The site on RecX, a regulatory protein from Erysipelotrichaceae, poses a problem of mixed chemistry. Its largely helical surface sets hydrophobic side chains, which favor burial, beside carboxylates and amides, which need water or polar partners.

Target sequence: MDQRSRNRAACRKKLIVALVKRGFPAEFGQVIADQLGTEMTMKRMISYLHHDGVYSAEEIVDEMLAILAERDSWQRKHIAEYNNRKYNDLLNFGLGSEDEDEQ

Starting design, a 91-residue minibinder: SEEELEEELEILYEGAINIIDDIERIVEEDGDDDDDDVEEVKLLRRDFEASRRKADDDDDEEEEDLSNLPFILPGLILLLIRIRRRRRRRR

Backbone model:
Amino acid sequence: MDQRSRNRAACRKKLIVALVKRGFPAEFGQVIADQLGTEMTMKRMISYLHHDGVYSAEEIVDEMLAILAERDSWQRKHIAEYNNRKYNDLLNFGLGSEDEDEQ
Amino acid sequence: SEEELEEELEILYEGAINIIDDIERIVEEDGDDDDDDVEEVKLLRRDFEASRRKADDDDDEEEEDLSNLPFILPGLILLLIRIRRRRRRRR
Repeated sequence: MDQRSRNRAACRKKLIVALVKRGFPAEFGQVIADQLGTEMTMKRMISYLHHDGVYSAEEIVDEMLAILAERDSWQRKHIAEYNNRKYNDLLNFGLGSEDEDEQ
Repeated sequence: SEEELEEELEILYEGAINIIDDIERIVEEDGDDDDDDVEEVKLLRRDFEASRRKADDDDDEEEEDLSNLPFILPGLILLLIRIRRRRRRRR
């Protein structure tokens, strides 16, 4: 098991514990963590759970979905920027630029 | 320790009931997008409450109930997520 997997497993455990402390079954935390999937998104959920207040299961699910939607938006933007760079690099390599003077 | 086990079971049952209550309310608020969701929640609640009553009545008659919770809760939670995701996308 590599370091990234260990970090994710530790973060998953923290998230499940945080939800159990708020009165939810461990199974709820397991499903939420599985939907989030990554250390980064789970850390955001843990940070959300640090706020004072009573959260219903609905509110927690809505926040999870908001976190996932934001990550999806970031991923789509990143993929689009990467594809644009690859396309521009292809044009420069084959059509307008002969060497790597370009940065 | 048996007292620790009983406390954990009570927390589990209370959390499950709260989640079931939330899902029923949400299904009612969202209207009748999907009557199957409403029926599924009602059946799961009935099964859960029947299972809990048997444990309270003590028992020897049929013992099986504690094992149903791990299967019922994930399904309910996934249903809640599906309902909230659908509403978030605004059909």

All structures, and all gains or losses in binding, are computed rather than measured. Each mutant derives from the working design, the best one so far. Initially this is the starting design, which cannot be placed reliably on the target.

## Mutant 1: L12F/P70R/L80I

Predicted affinity following L12F/P70R/L80I stays about level with that of the working design. The replacements add an aromatic ring to binder helix 1, and a positive charge and a β-branched side chain to helix 3. Placement remains uncertain, so no contacts can be assigned, and none of the replacements is kept.

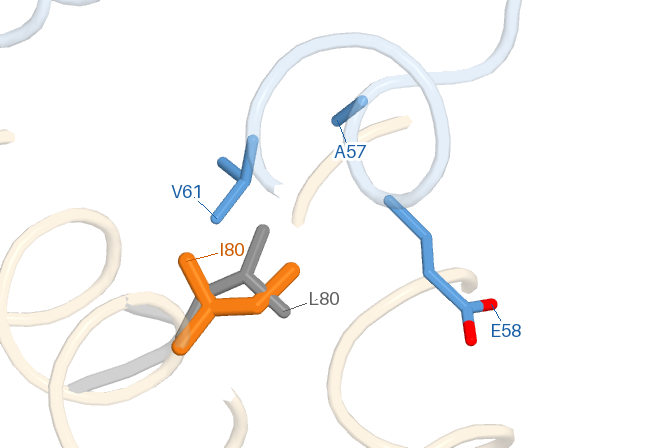
L80I is shown with target Ala57, Glu58 and Val61, the old side chain in gray, the new in orange and target residues in blue. Throughout, dashed lines are the polar contacts of just the one model drawn; the text goes by what most predictions agree on, which may be fewer bonds.

## Mutant 2: L73N/I77W

Next to the working design, the L73N/I77W mutant is predicted to bind worse. Two aliphatic residues of binder helix 3 become a small amide and a bulky indole. Neither design has a dependable bound structure to explain the loss, and the starting design stays.

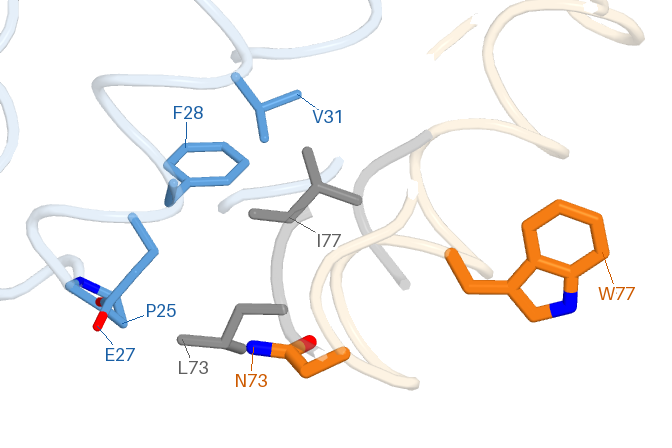
L73N and I77W appear with target Pro25, Glu27, Phe28 and Val31.

## Mutant 3: D21E/P70S

The net result of D21E/P70S is improved predicted binding. A defined complex emerges, in which binder Ser70 grazes target Glu27, while Glu21 in helix 1 makes no lasting contact. Removing a proline may regularize helix 3, although the arginine in mutant 1 brings no evident gain, so serine's small size or Glu21 may also matter. This becomes the working design.

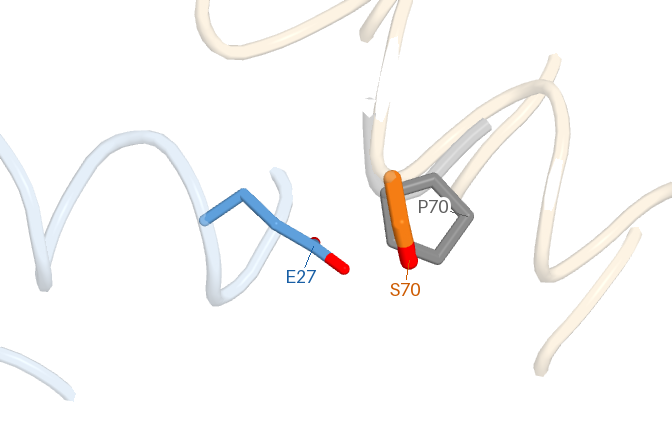
P70S is shown with target Glu27.

## Mutant 4: I26V/L73Y/I77Q

In the I26V/L73Y/I77Q mutant, the modelled interaction is greatly weakened. Beforehand, binder Ile26 rests against target Glu58, Leu73 against Pro25 and Glu27, and Ile77 against Phe28 and Val31. The mutant loses its defined placement and is discarded. Tyrosine may crowd the target, and glutamine may put an amide on a nonpolar patch, but their effects cannot be separated.

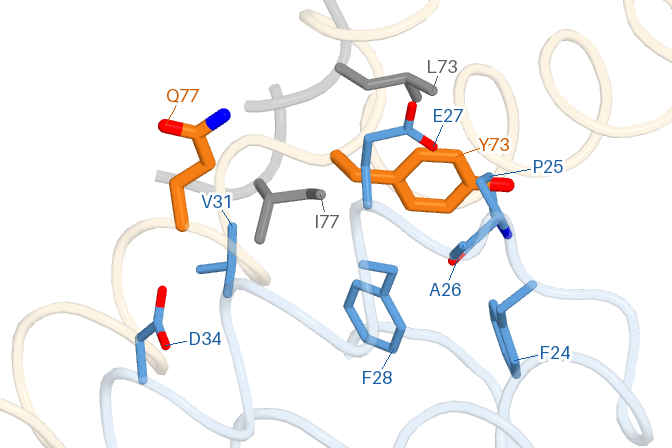
L73Y and I77Q are overlaid on the earlier pose, with target residues including Pro25, Glu27, Phe28 and Val31.

## Mutant 5: P74K/I77T

Compared with the working design, P74K/I77T ranks higher for predicted binding. Binder Pro74 has no persistent contact, whereas Lys74 lies along target Glu27 and Val31 and hydrogen-bonds to Gln30. Thr77, β-branched like isoleucine, keeps the packing against target Phe28 and Val31. The lysine contacts and the removal of another helical proline plausibly contribute, though neither replacement is tested alone. Both are carried forward.

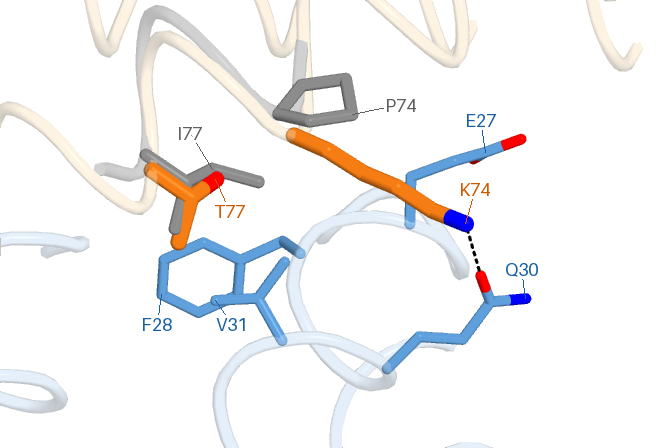
P74K and I77T appear with target Glu27, Phe28, Gln30 and Val31.

## Mutant 6: I11L/D58G

Computed affinity following I11L/D58G is essentially maintained. In binder helix 1, Ile11 sits against target Pro25, which leucine only brushes, while loop position 58 has no regular partner before or after. The looser contact seems tolerable, but the working design is unchanged.

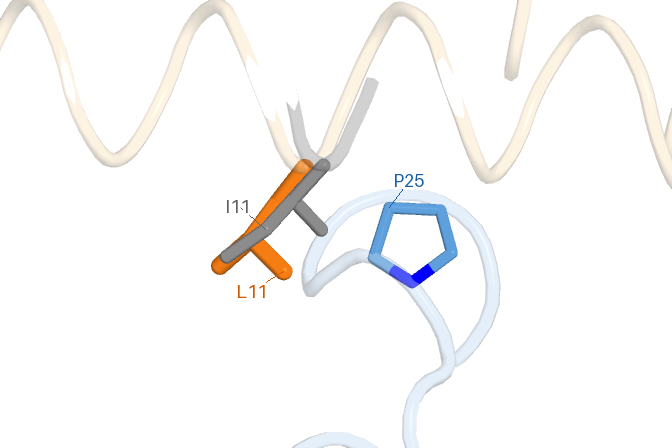
I11L is shown with target Pro25.

## Mutant 7: L73M/I81Y

Relative to the working design, L73M/I81Y is expected to bind far worse. Binder Leu73 normally covers target Pro25 and Glu27, and Ile81 nestles among Gln35, Val61 and Met64. A phenol ring may be too large for that space, and flexible methionine may fit less snugly than leucine. The mutant has no reliable binding orientation and is dropped.

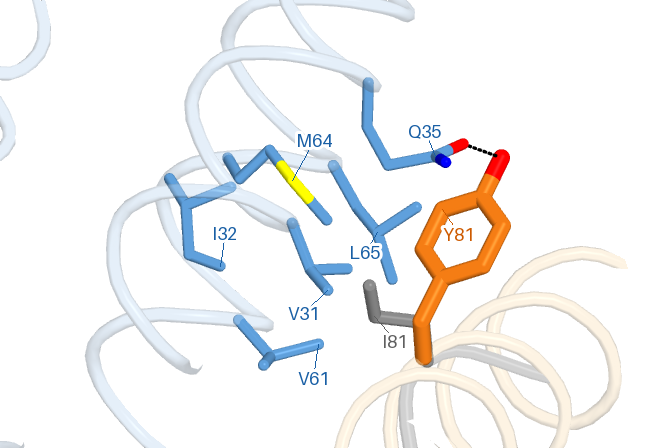
I81Y appears with target residues including Gln35, Val61 and Met64.

## Mutant 8: L78M/R84F/R85Y

For L78M/R84F/R85Y, the prediction is poorer binding. In binder helix 3, Phe84 still lies against the target but cannot form the salt bridges of Arg84 to Glu58 and Asp62. Tyr85 retains contact with target Leu65 but loses the hydrogen bond to Gln35. Met78 reaches target Gln35 as well as Val31, and binder Arg88 gains a salt bridge to Asp62. The polar losses probably outweigh these gains, and the mutant is set aside.

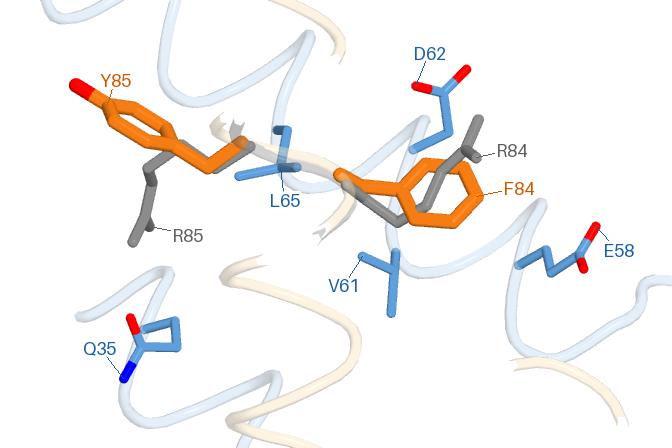
R84F and R85Y appear with target Gln35, Glu58, Val61, Asp62 and Leu65.

## Mutant 9: S70Y/I81F

With S70Y/I81F, the computed interaction is much weaker. Tyrosine replaces the binder serine that by now hydrogen-bonds to target Glu27, and phenylalanine replaces the isoleucine seated among target Gln35, Val61 and Met64. No trustworthy complex remains, and neither replacement is kept. The parallel with mutant 7 suggests that rings fit poorly at position 81, though each comes with another change.

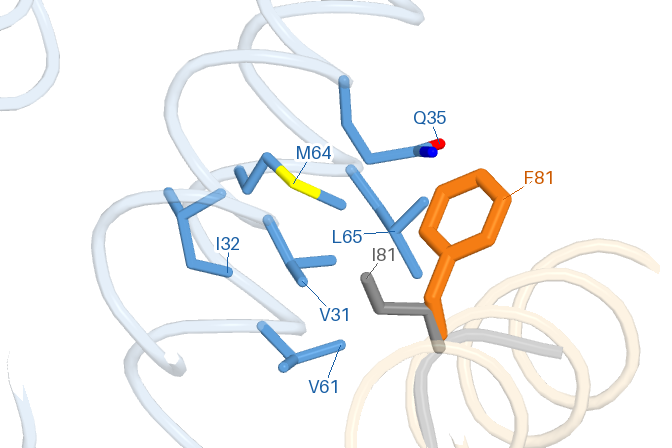
I81F is superimposed on the earlier pose, with target residues including Gln35, Val61 and Met64.

## Mutant 10: D33A/D47L

Set against the working design, D33A/D47L ranks about equally for predicted binding. The binder loses carboxylates from a loop and from helix 2, at positions that do not consistently meet the target in either design. The pair is not adopted.

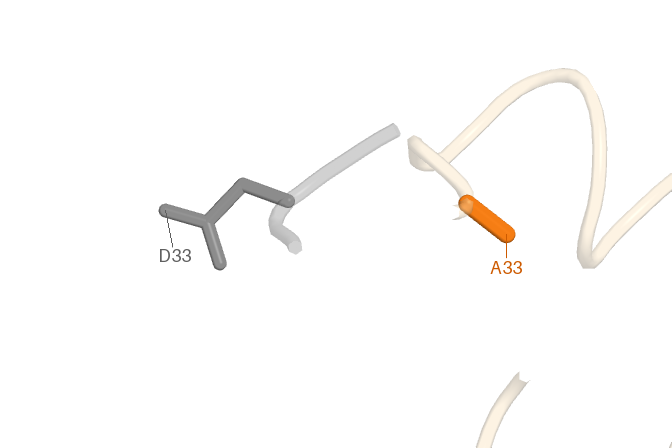
D33A is shown with the old binder overlaid on the new pose and no target residue close enough to draw.

## Mutant 11: I19V/R88E

Predicted affinity decreases following I19V/R88E. Shortening binder Ile19 removes its faint contact with target Phe28 and Ala57. Near the end of helix 3, Arg88 leans on target Leu65, whereas Glu88 only skims Leu65 and Ala69. Reduced packing and a new negative charge near target Asp62 could both be responsible. The working design stands.

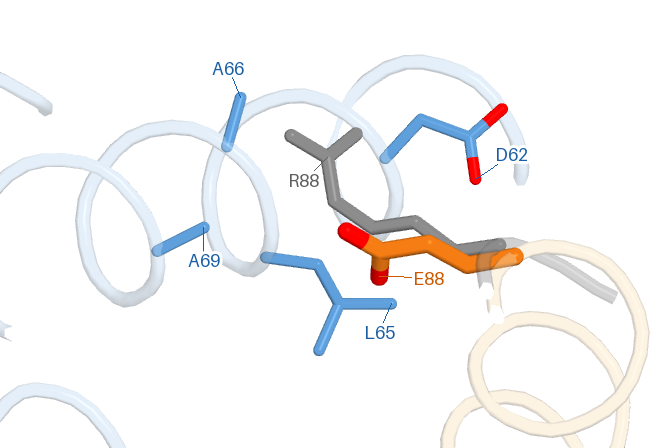
R88E appears with target Asp62, Leu65, Ala66 and Ala69.

## Mutant 12: K74M/T77M/R84P

Beside the working design, K74M/T77M/R84P is modelled as binding far worse. It removes the binder amine that bonds to target Gln30, the compact threonine over Phe28 and Val31, and the arginine paired with Glu58 and Asp62. Proline may also distort helix 3. The mutant cannot be positioned with confidence, leaving the main cause unresolved, and it is discarded.

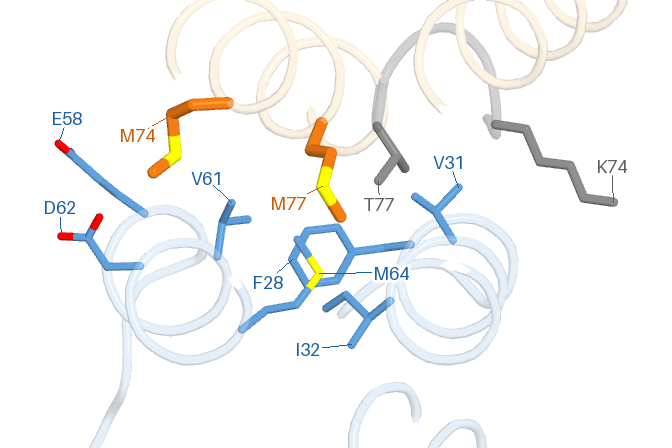
K74M and T77M appear with target residues including Phe28, Val31 and Val61.

## Mutant 13: I11W/I26R

Overall, I11W/I26R gives poorer predicted binding. In binder helix 1, Trp11 loses the contact that isoleucine makes with target Pro25, while Arg26 exchanges packing against target Glu58 for a salt bridge. The new ion pair apparently does not offset the lost packing, and neither replacement is retained.

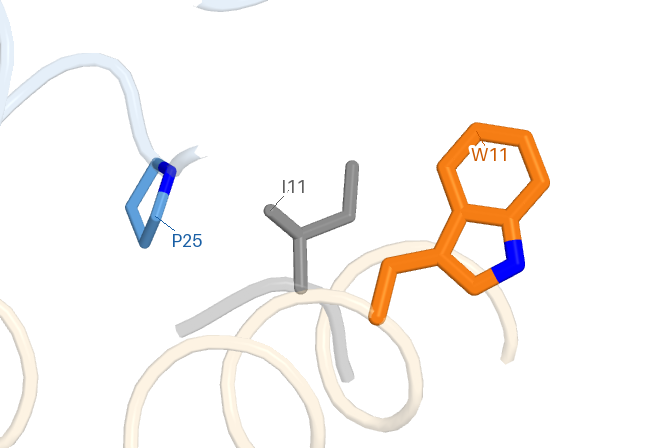
I11W is shown with target Pro25.

## Mutant 14: D22T/D36N

In the D22T/D36N mutant, the modelled interaction is strengthened. Binder Asp22 lightly touches target Ala57 and Glu58, Thr22 grazes only Glu58, and position 36 in helix 2 has no stable contact either way. These contacts do not explain the gain, although removing negative charge may ease repulsion from the acidic site. This becomes the working design.

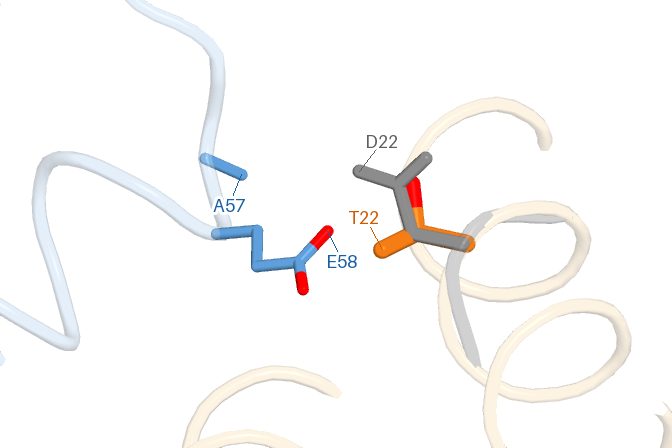
D22T appears with target Ala57 and Glu58.

## Mutant 15: I11L/S51E

Judged against the new working design, I11L/S51E ranks about the same for computed binding. Binder Leu11 again loosens the contact with target Pro25, and position 51 in helix 2 stays outside the interface. Neither replacement goes forward.

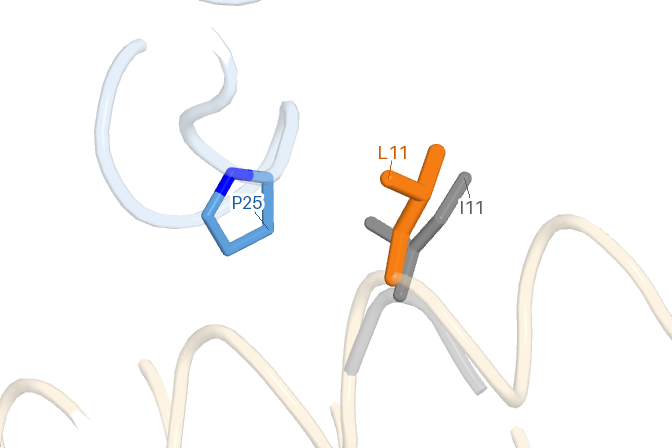
I11L is drawn beside target Pro25.

## Mutant 16: R85I/R88Y

Expected affinity falls following R85I/R88Y. Both new binder side chains still meet target Leu65, but position 88 no longer reaches Ala66, and the distant binder Ile11 loses its packing with Pro25. The loss of positive charge near an acidic surface, or a shift of the binder, may account for the decline. Both arginines stay.

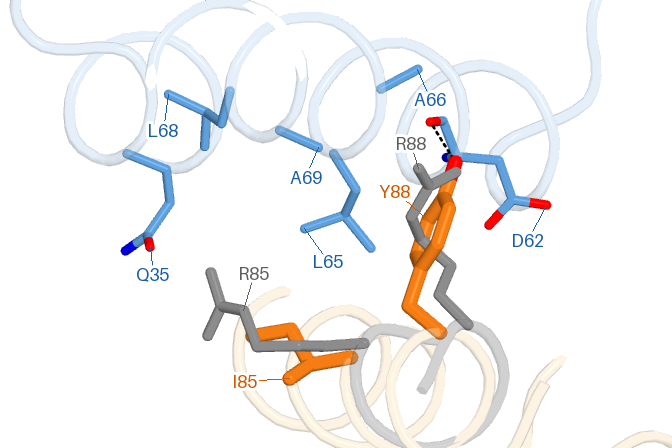
R85I and R88Y appear with target residues including Asp62, Leu65 and Ala66.

## Mutant 17: I11L/D60G

The I11L/D60G mutant is predicted to bind about as well as the working design. Binder Leu11 has only marginal contact with target Pro25, and loop position 60 remains uninvolved. Binder Leu73 also ceases to rest on target Glu27, without evident cost. The working design is retained.

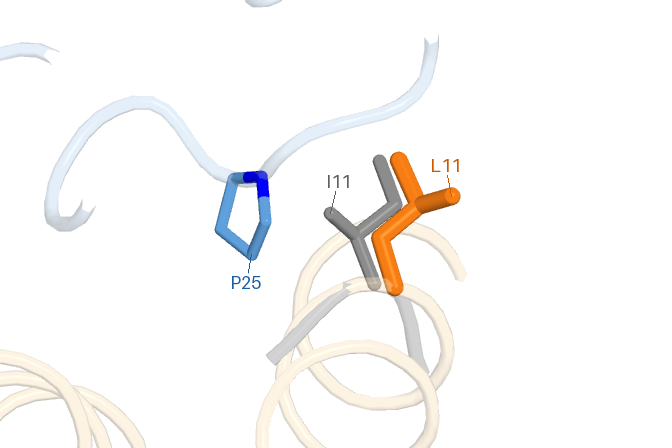
I11L is viewed with target Pro25.

## Mutant 18: N18E/D33A/S67E

The computed result of N18E/D33A/S67E is improved binding. Unlike asparagine, binder Glu18 just reaches target Phe24, Ser56 and Ala57, while positions 33 and 67 make no sustained contact before or after. Since D33A also occurs in the neutral mutant 10, the longer reach of Glu18 is a plausible but unproven contributor. All three replacements are adopted.

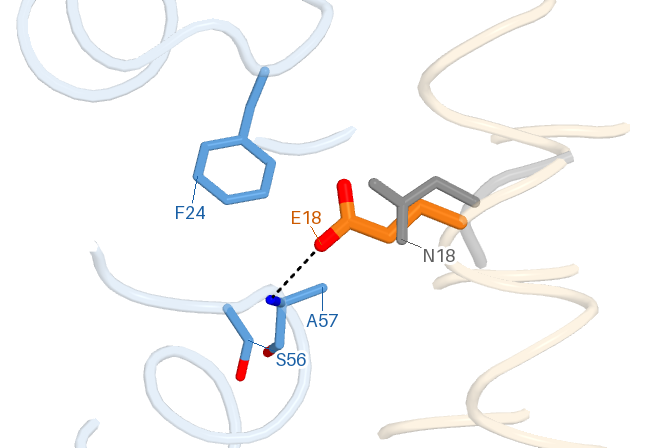
N18E appears with target Phe24, Ser56 and Ala57.

## Mutant 19: E8Q/A16S/G31P

With E8Q/A16S/G31P, the predicted interaction is stronger. Binder positions 8 and 16 in helix 1 and 31 in a loop form no lasting target contacts in either design, and Arg88 loses its packing against target Ala66. The contacts therefore leave the gain unexplained, though a stiffer loop or reduced negative charge might act indirectly. The replacements are kept.

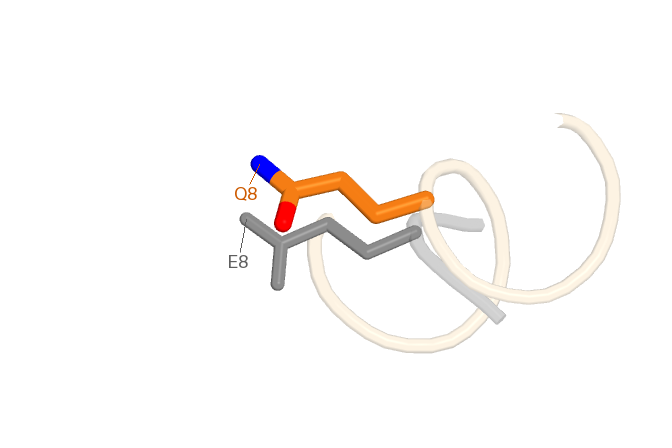
E8Q is shown with no target residue near enough to draw.

## The final design

Mutant 19 is the best design overall, with far better predicted binding than the start and a confidently modelled interface. It carries E8Q/A16S/N18E/D21E/D22T/G31P/D33A/D36N/S67E/P70S/P74K/I77T.

Final sequence: SEEELEEQLEILYEGSIEIIETIERIVEEDPDADDNDVEEVKLLRRDFEASRRKADDDDDEEEEDLENLSFILKGLTLLLIRIRRRRRRRR

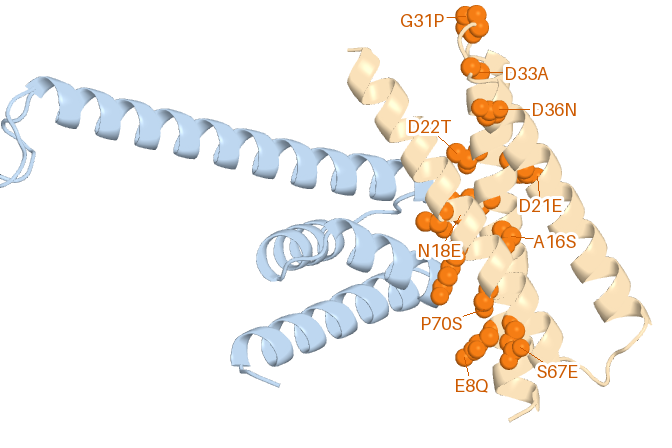
The final complex shows the target in pale blue and the binder in pale orange, with side chains that differ from the start as orange spheres.

## What the target wants from a binder

The predictions favor a stripe of modestly sized, mostly aliphatic side chains on binder helix 3. Leu73, Thr77 and Leu78 cover the target patch of Pro25, Phe28 and Val31, while Leu80 and Ile81 cover Ala57, Val61 and Met64. From helix 1, Ile11 and Leu12 rest on target Pro25, Ile19 on Phe28 and Ala57, and the neutral Thr22 on Glu58. Leucine is tolerated at position 11.

Around this stripe, the models favor hydrogen-bonding groups and long cationic side chains. Binder Ser70, Lys74 and Arg85 bond to target Glu27, Gln30 and Gln35, respectively, and binder Glu18 bonds to the backbone of Ala57. Binder Arg84 pairs with target Glu58 and Asp62, Arg25 also pairs with Glu58, and Arg88 lies on Leu65.

The predictions argue against prolines in helix 3, aromatic rings at binder positions 70 and 81, side chains longer than isoleucine at 77, and the loss of Leu73 or the arginines at 84, 85 and 88. Because every mutant combines replacements, each of these preferences remains an inference.